The target is a bacterial DUF4387 domain-containing protein.

Target sequence: MTTTTTTTTTTTDHRTIGDVAELVRSKNAGPFWVTLDVFCDDDASFALVAADGVVTESRIAAAYRVDADHVRIFRMPNIRVVKVSFPRRVSSGSALDHDVHAGQQHVPLQRIPLTPEVC

Starting minibinder sequence: SEEEEEKMLEMMQEFMKEFLEFMKKEGGSSKEYQRKVRMAMVDVMDYGGGDPEPFSFDDFAFRLYKKLEPFFEKNPELAKAFKELFEKFKKKSQ

This is the structural model for those sequences.
């Protein structure tokens, strides 16, 4: 057997942030900003969520239809949280965006795959 | 400066970590209770829309203390530990 602790493979992981996070929540930070937090119950779950390529500006921008240059991501290992912040959109957007308004604003973040983004 | 801001954030995170470790060592805190405290810590570290600019370590500690008052009313030992840890970190910053 080799090594293979290589049974850890990056390409077969179908889990999302919502599958491993302790809690995903959203808050409005004043009238102009959305803030999202991913709370992880242990260091292993945090390592999965905080890994390079998982929570990225481009994925957030696509999921929330905002400018990637305005997305801010903070990894706080000491409290096992990944925080995402971006400016609120000025208008409501398309009909597809209606689901993210009341009480479901955190859902697009939960759906982000743990498989790292391939550029 | 950005270097000063990053050092401040590291100090806040270390303070939060040490306080959470104290809570864990005291033996009575559940993961759920610790999560509520971690949520308060994150709430105080508001970025982008709250009060990001006038943040000093003293401001952070004051806001966190106010957020944790319901817990301190039920656990005076935690309030004492919080204040002692704050003084420890103030001395380190000098």
């Amino acid at each position: 057997m080799t090594t293979t602790t290589t049974t850890t493979t990056t390409t077969t992981d179908h889990r999302t942030i919502g599958d491993v996070a302790e809690l995903v929540r959203s808050k409005n930070a004043g009238p102009f900003w959305v803030t999202l937090d991913v709370f992880c119950d242990d260091d292993a779950s945090f390592a999965l969520v905080a890994a390079d390529g998982v929570v990225t500006e481009s994925r957030i921008a696509a999921a929330y239809r905002v400018d990637a240059d305005h997305v801010r991501i903070f990894r706080m290992p000491n409290i096992r949280v990944v925080k995402v912040s971006f400016p609120r959109r000025v208008s409501s957007g398309s009909a597809l965006d209606h689901d993210v308004h009341a009480g479901q604003q955190h859902v697009p973040l939960q759906r982000i795959p743990l498989t790292p983004e391939v550029c | 400066s950005e270097e000063e801001e990053e050092k401040m954030l590291e100090m806040m995170q270390e303070f939060m970590k040490e306080f959470l470790e104290f809570m864990k060592k005291e033996g009575g805190s559940s993961k759920e209770y610790q999560r509520k405290v971690r949520m308060a810590m994150v709430d105080v570290m508001d970025y982008g829309g709250g009060d990001p600019e006038p943040f000093s370590f003293d401001d952070f500690a004051f806001r966190l203390y106010k957020k944790l008052e319901p817990f301190f009313e039920k656990n005076p030992e935690l309030a004492k530990a919080f204040k002692e840890l704050f003084e420890k970190f103030k001395k380190k910053s000098q």

All structures and binding outcomes here are computed predictions, not measurements.

The likely effect of the binder replacements E14I, D43L and M45E is that binding gets much weaker. In the starting design, D43 on helix 2 forms salt bridges with target R25 and K27, and loop residue M45 packs against target M76. Leucine cannot pair with those charges, and glutamate suits a nonpolar contact poorly. These explanations are tentative, because the variant has no reliable modelled placement.

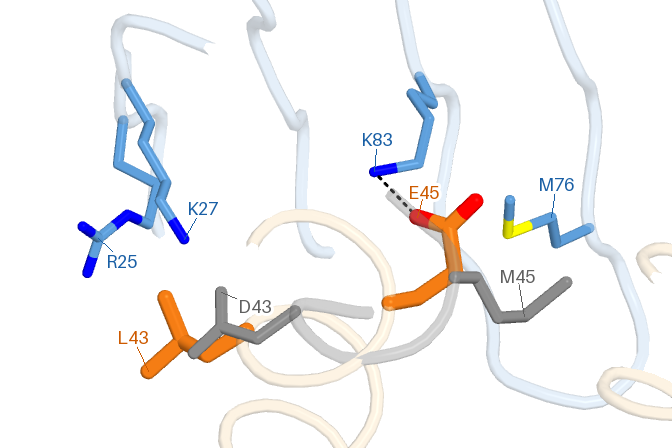
D43L and M45E near target R25, K27, M76 and K83, with old side chains gray, new ones orange and target residues blue. Throughout, dashed lines are the polar contacts of just the one model drawn; the text follows the consensus of the predictions, so the two can differ.

Here is the prediction for K31Y with R35K, both on helix 2: binding is down. K35 keeps the salt bridge to target E22, but Y31 trades a salt bridge with target D41 for a hydrogen bond to that same E22. The lost charge pair may be the cost, and the starting design remains the current lead.

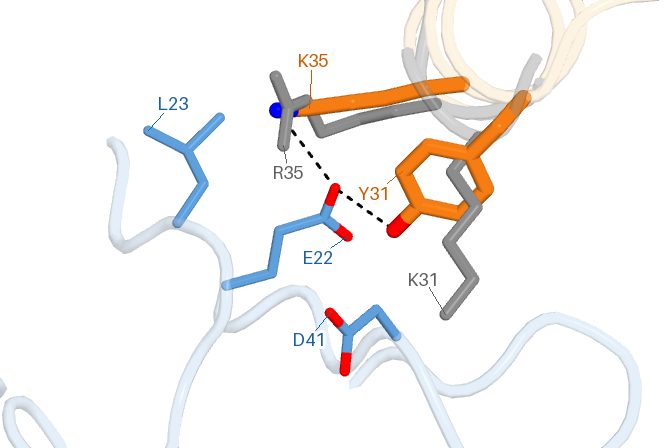
K31Y and R35K near target E22, L23 and D41.

With E14N, V42I and D46K applied, binding is presumably reduced. N14 on helix 1 gains a hydrogen bond to target N78, I42 adds target I79 to its packing on target F39 and V81, and K46 finds no lasting partner. These contacts do not explain the decline.

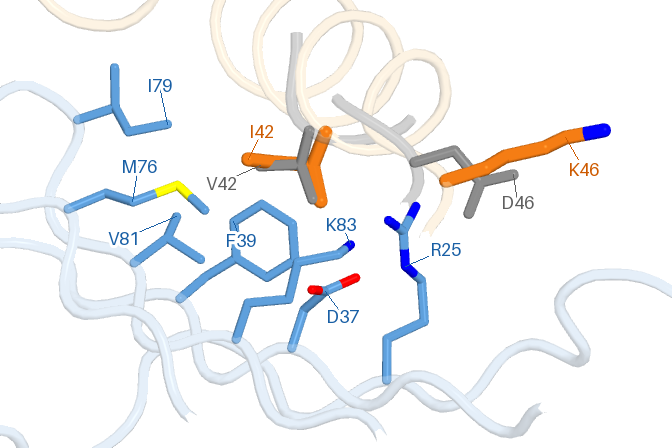
V42I and D46K near target F39, I79, V81 and K83.

Relative to the current lead, R35L with M39Q is predicted to strengthen the association. L35 gives up the salt bridge to target E22 but packs against target E22, L23 and F39. Q39 keeps methionine's packing and adds a hydrogen bond to target R25. The pair plausibly suits a surface where nonpolar groups lie beside charges, and both replacements carry forward.

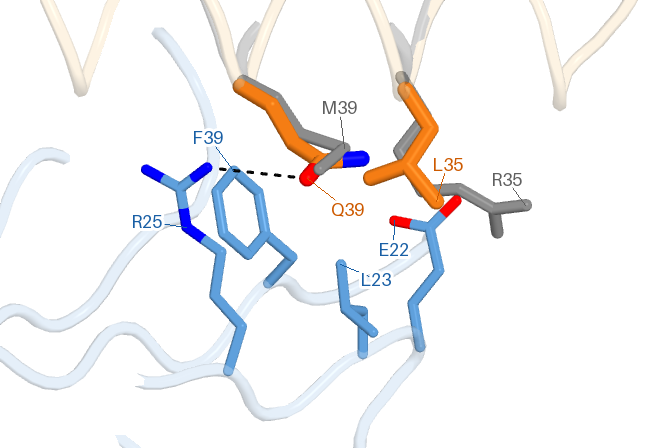
R35L and M39Q near target E22, L23, R25 and F39.

The likely effect of Q39D and M41V is that binding gets much weaker. D39 forms a salt bridge with target R25 but loses glutamine's packing on target L23, R25 and F39, while V41 makes firmer contact with target I79. Aspartate may be too short and polar to cover this patch.

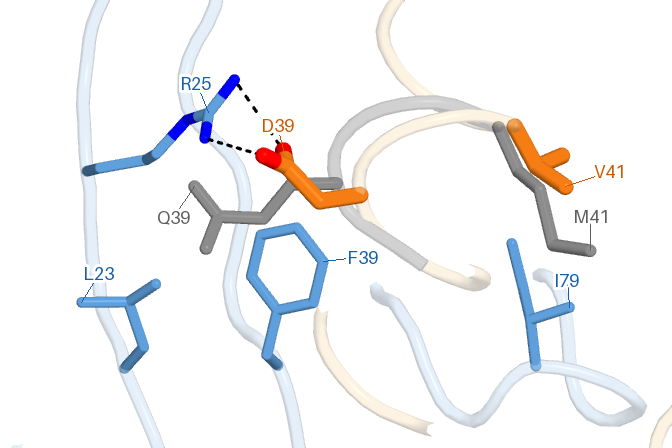
Q39D and M41V near target L23, R25, F39 and I79.

For R38H with D43N, the prediction is that binding is down. R38 on helix 2 pairs with target E22 and hydrogen-bonds to the backbone of target C40, I79 and R80. Histidine packs more widely, but of those polar links it keeps only the one to I79. N43 exchanges two salt bridges for a hydrogen bond to target R25, so either replacement could be responsible.

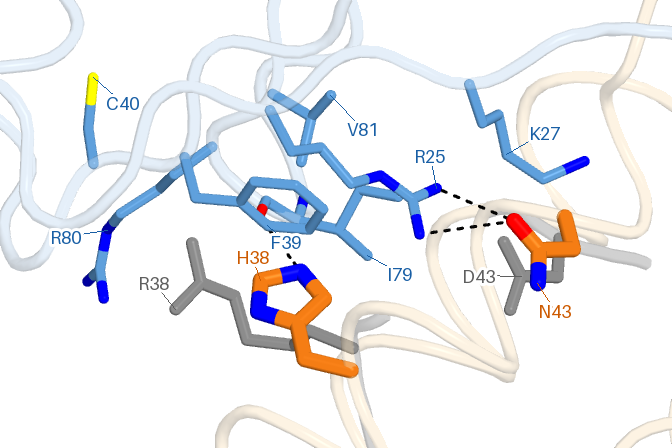
R38H and D43N near target R25, K27, C40, I79 and R80.

With Q13L, Q39K and D46P applied, binding is presumably enhanced. L13 on helix 1 packs against target M76 as well as N78, and that nonpolar contact may supply the gain. It comes despite K39 losing the hydrogen bond to target R25 and P46 losing a salt bridge to target K83. All three enter the current lead.

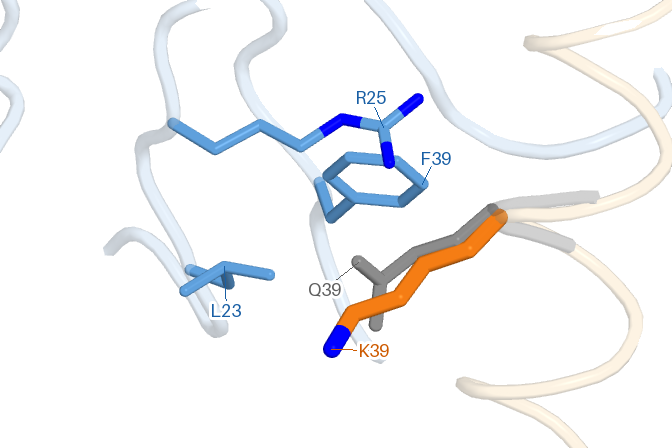
Q39K near target L23, R25 and F39.

Compared with this new lead, L13N, L35F and K39E are predicted to weaken the association. N13 exchanges packing on target M76 and N78 for a backbone hydrogen bond to the latter. F35 reaches target L23, and E39 forms a salt bridge with target R25. Neither addition appears to make up for the lost leucine packing at position 13.

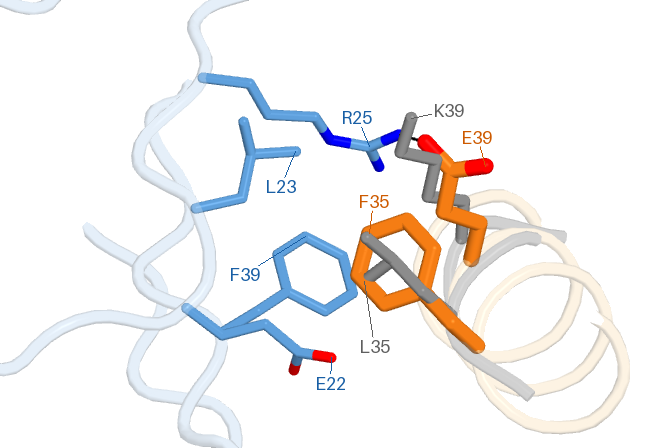
L35F and K39E near target E22, L23, R25 and F39.

The likely effect of L13V, D43N and Y47H is that binding gets weaker. V13 keeps leucine's partners, while loop residue 47 shifts from target F74 to target A29, W33, T35 and S85. N43 again forfeits the salt bridges to target R25 and K27, a plausible cost, though the loop change could also matter.

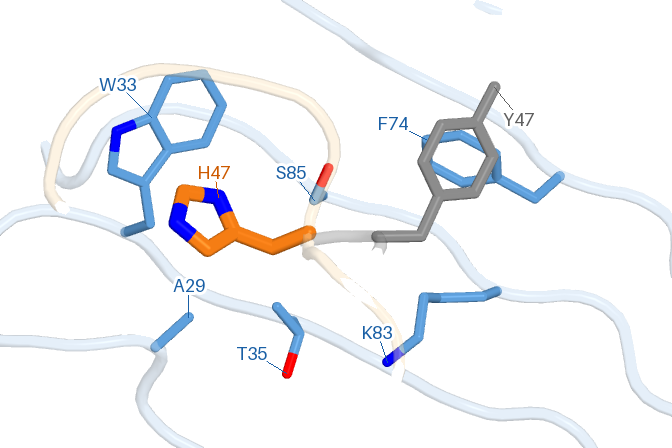
Y47H near target A29, W33, T35, F74 and S85.

Here is the forecast for L20S, V42I and D43N: binding is sharply down. S20 on helix 1 hydrogen-bonds to target N78 but no longer packs against target I79. I42 touches more of the target, yet binder L13 and K39 each lose a contact, and position 43 loses its salt bridges. Removing a nonpolar contact and the charge pairs together may explain the large drop.

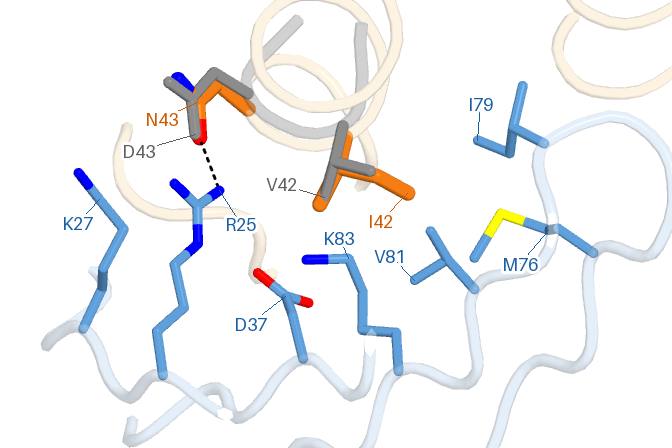
V42I and D43N near target R25, K27, I79, V81 and K83.

With E14F, L20K and D43E applied, binding is presumably much reduced. E43 preserves both salt bridges, which directs suspicion toward helix 1. There F14 loses the hydrogen bond that E14 makes to target N78 in the current lead. K20 still touches target I79 but brings a positive charge close to target R80.

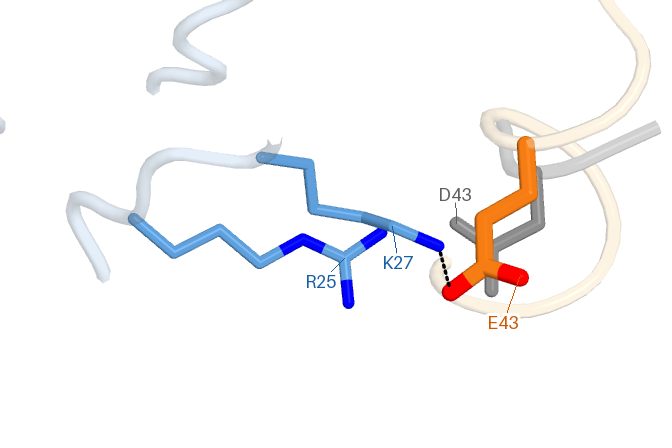
D43E near target R25 and K27.

Relative to the current lead, K17R with K39N is expected to weaken the association. R17 packs against target N78 as lysine does, and N39 keeps its packing while adding a hydrogen bond to target R25. These contacts offer no clear cause, although binder K67 now approaches the like charge of target K27.

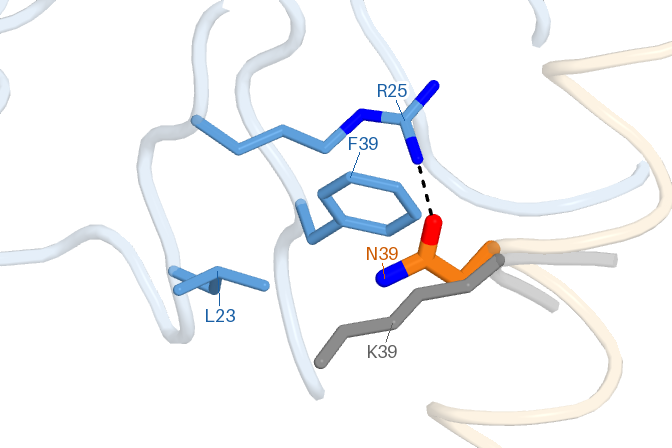
K39N near target L23, R25 and F39.

The likely effect of E5K, K39Q and V42A is that binding gets stronger. Position 5 has no lasting target contact before or after. Q39 regains packing on target L23 and removes a positive charge beside target R25. A42 gives up target V81, keeps target F39 and makes a backbone hydrogen bond to target K83, perhaps because a smaller side chain lets the helix settle closer. All three carry forward.

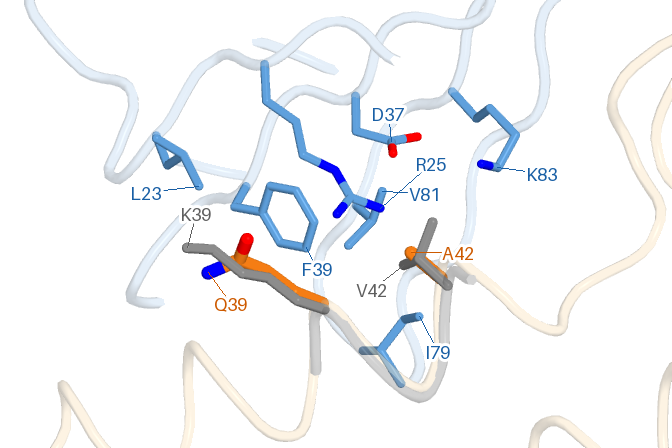
K39Q and V42A near target L23, R25, F39, V81 and K83.

For R38L with A42E, the prediction is that binding is far down. L38 packs against target F39 and I79 but cannot make arginine's salt bridge or hydrogen bonds. E42 pairs with target K83 at the price of sitting near the negative target D37. Both the lost polar network and the repulsion may contribute.

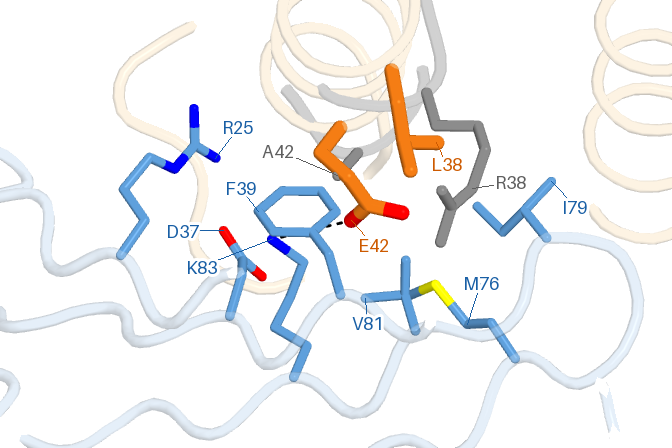
R38L and A42E near target D37, F39, I79 and K83.

With Y47P and D51N applied, binding is presumably maintained. Proline exchanges tyrosine's packing on target F74, M76 and K83 for contact with target A29, and position 51 loses only a marginal contact. Binder L9 now reaches target F74, which may compensate. The current lead stays unchanged.

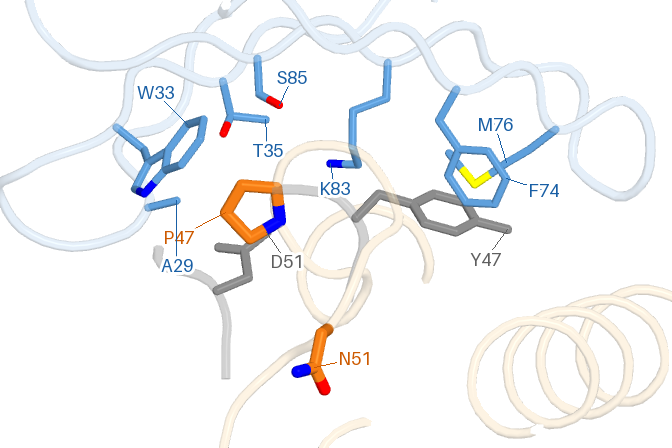
Y47P and D51N near target A29, F74, M76 and K83.

Against the current lead, E14L, K17H and Q39Y are predicted to weaken the association greatly. L14 cannot keep the hydrogen bond to target N78, though H17 still packs there. Y39 retains target L23 and F39 but swaps packing on target R25 for a backbone hydrogen bond. The lost link at 14 or the bulky ring at 39 could account for the result.

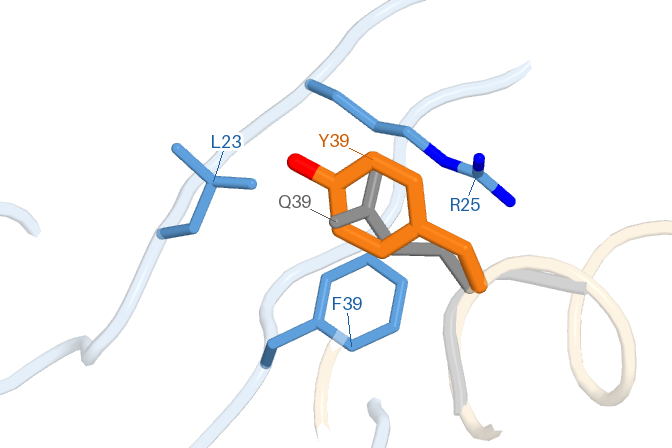
Q39Y near target L23, R25 and F39.

The likely effect of R38L and D43R is that binding gets much weaker. Leucine again removes the polar network at 38. R43 touches target K27 and hydrogen-bonds to the backbone of target N28, but a positive side chain cannot replace aspartate's salt bridges to target R25 and K27. Losing both charged anchors probably drives the decline.

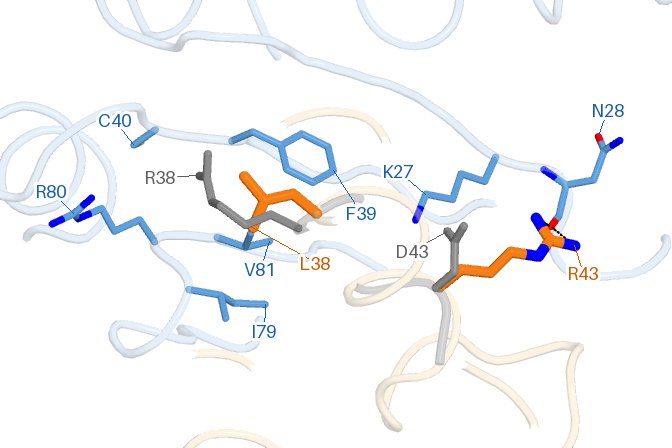
R38L and D43R near target K27, N28, C40, I79 and R80.

Here is the prediction for E14D, L20F and R38P: binding is steeply down. The shorter D14 only grazes target N78, while F20 keeps contact with target I79. Of arginine's contacts, P38 retains only the packing on target F39, and proline may also distort helix 2.

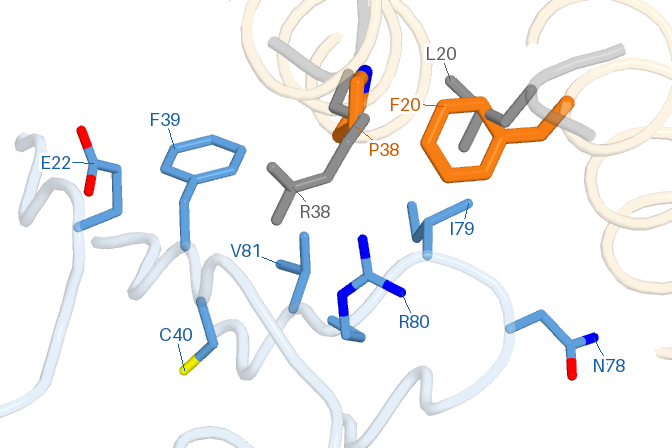
L20F and R38P near target E22, F39, C40, I79 and R80.

The best design overall is the lead produced by E5K, K39Q and V42A. It differs from the start by E5K, Q13L, R35L, M39Q, V42A and D46P, and is predicted to bind far better, with a confidently modelled interface.

Final sequence: SEEEKEKMLEMMLEFMKEFLEFMKKEGGSSKEYQLKVRQAMADVMPYGGGDPEPFSFDDFAFRLYKKLEPFFEKNPELAKAFKELFEKFKKKSQ

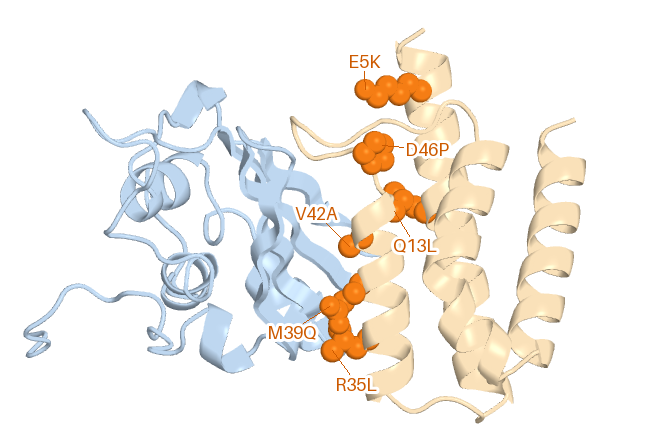
The final complex, with the target pale blue, the binder pale orange and side chains that differ from the start as orange spheres.

The predictions favor a binder with two charged anchors on helix 2: R38, reaching target E22 and the backbone of target C40, I79 and R80, and D43, facing target R25 and K27. Every variant that replaces either fares worse, although each also carries other replacements. Around the anchors, the models favor leucine at 35 and a long, neutral glutamine at 39 over target L23 and F39, with a small alanine at 42. On helix 1, they favor leucines at 13 and 20 against target M76 and I79, and glutamate at 14 within reach of target N78. Loop position 47 appears more tolerant.

The changes to avoid, on these predictions, are acidic or bulky aromatic residues at 39, side chains larger than valine at 42, and polar residues in place of the helix 1 leucines. A new salt bridge or hydrogen bond is not enough in itself, since variants that gain one while giving up nonpolar packing are often predicted to bind more weakly.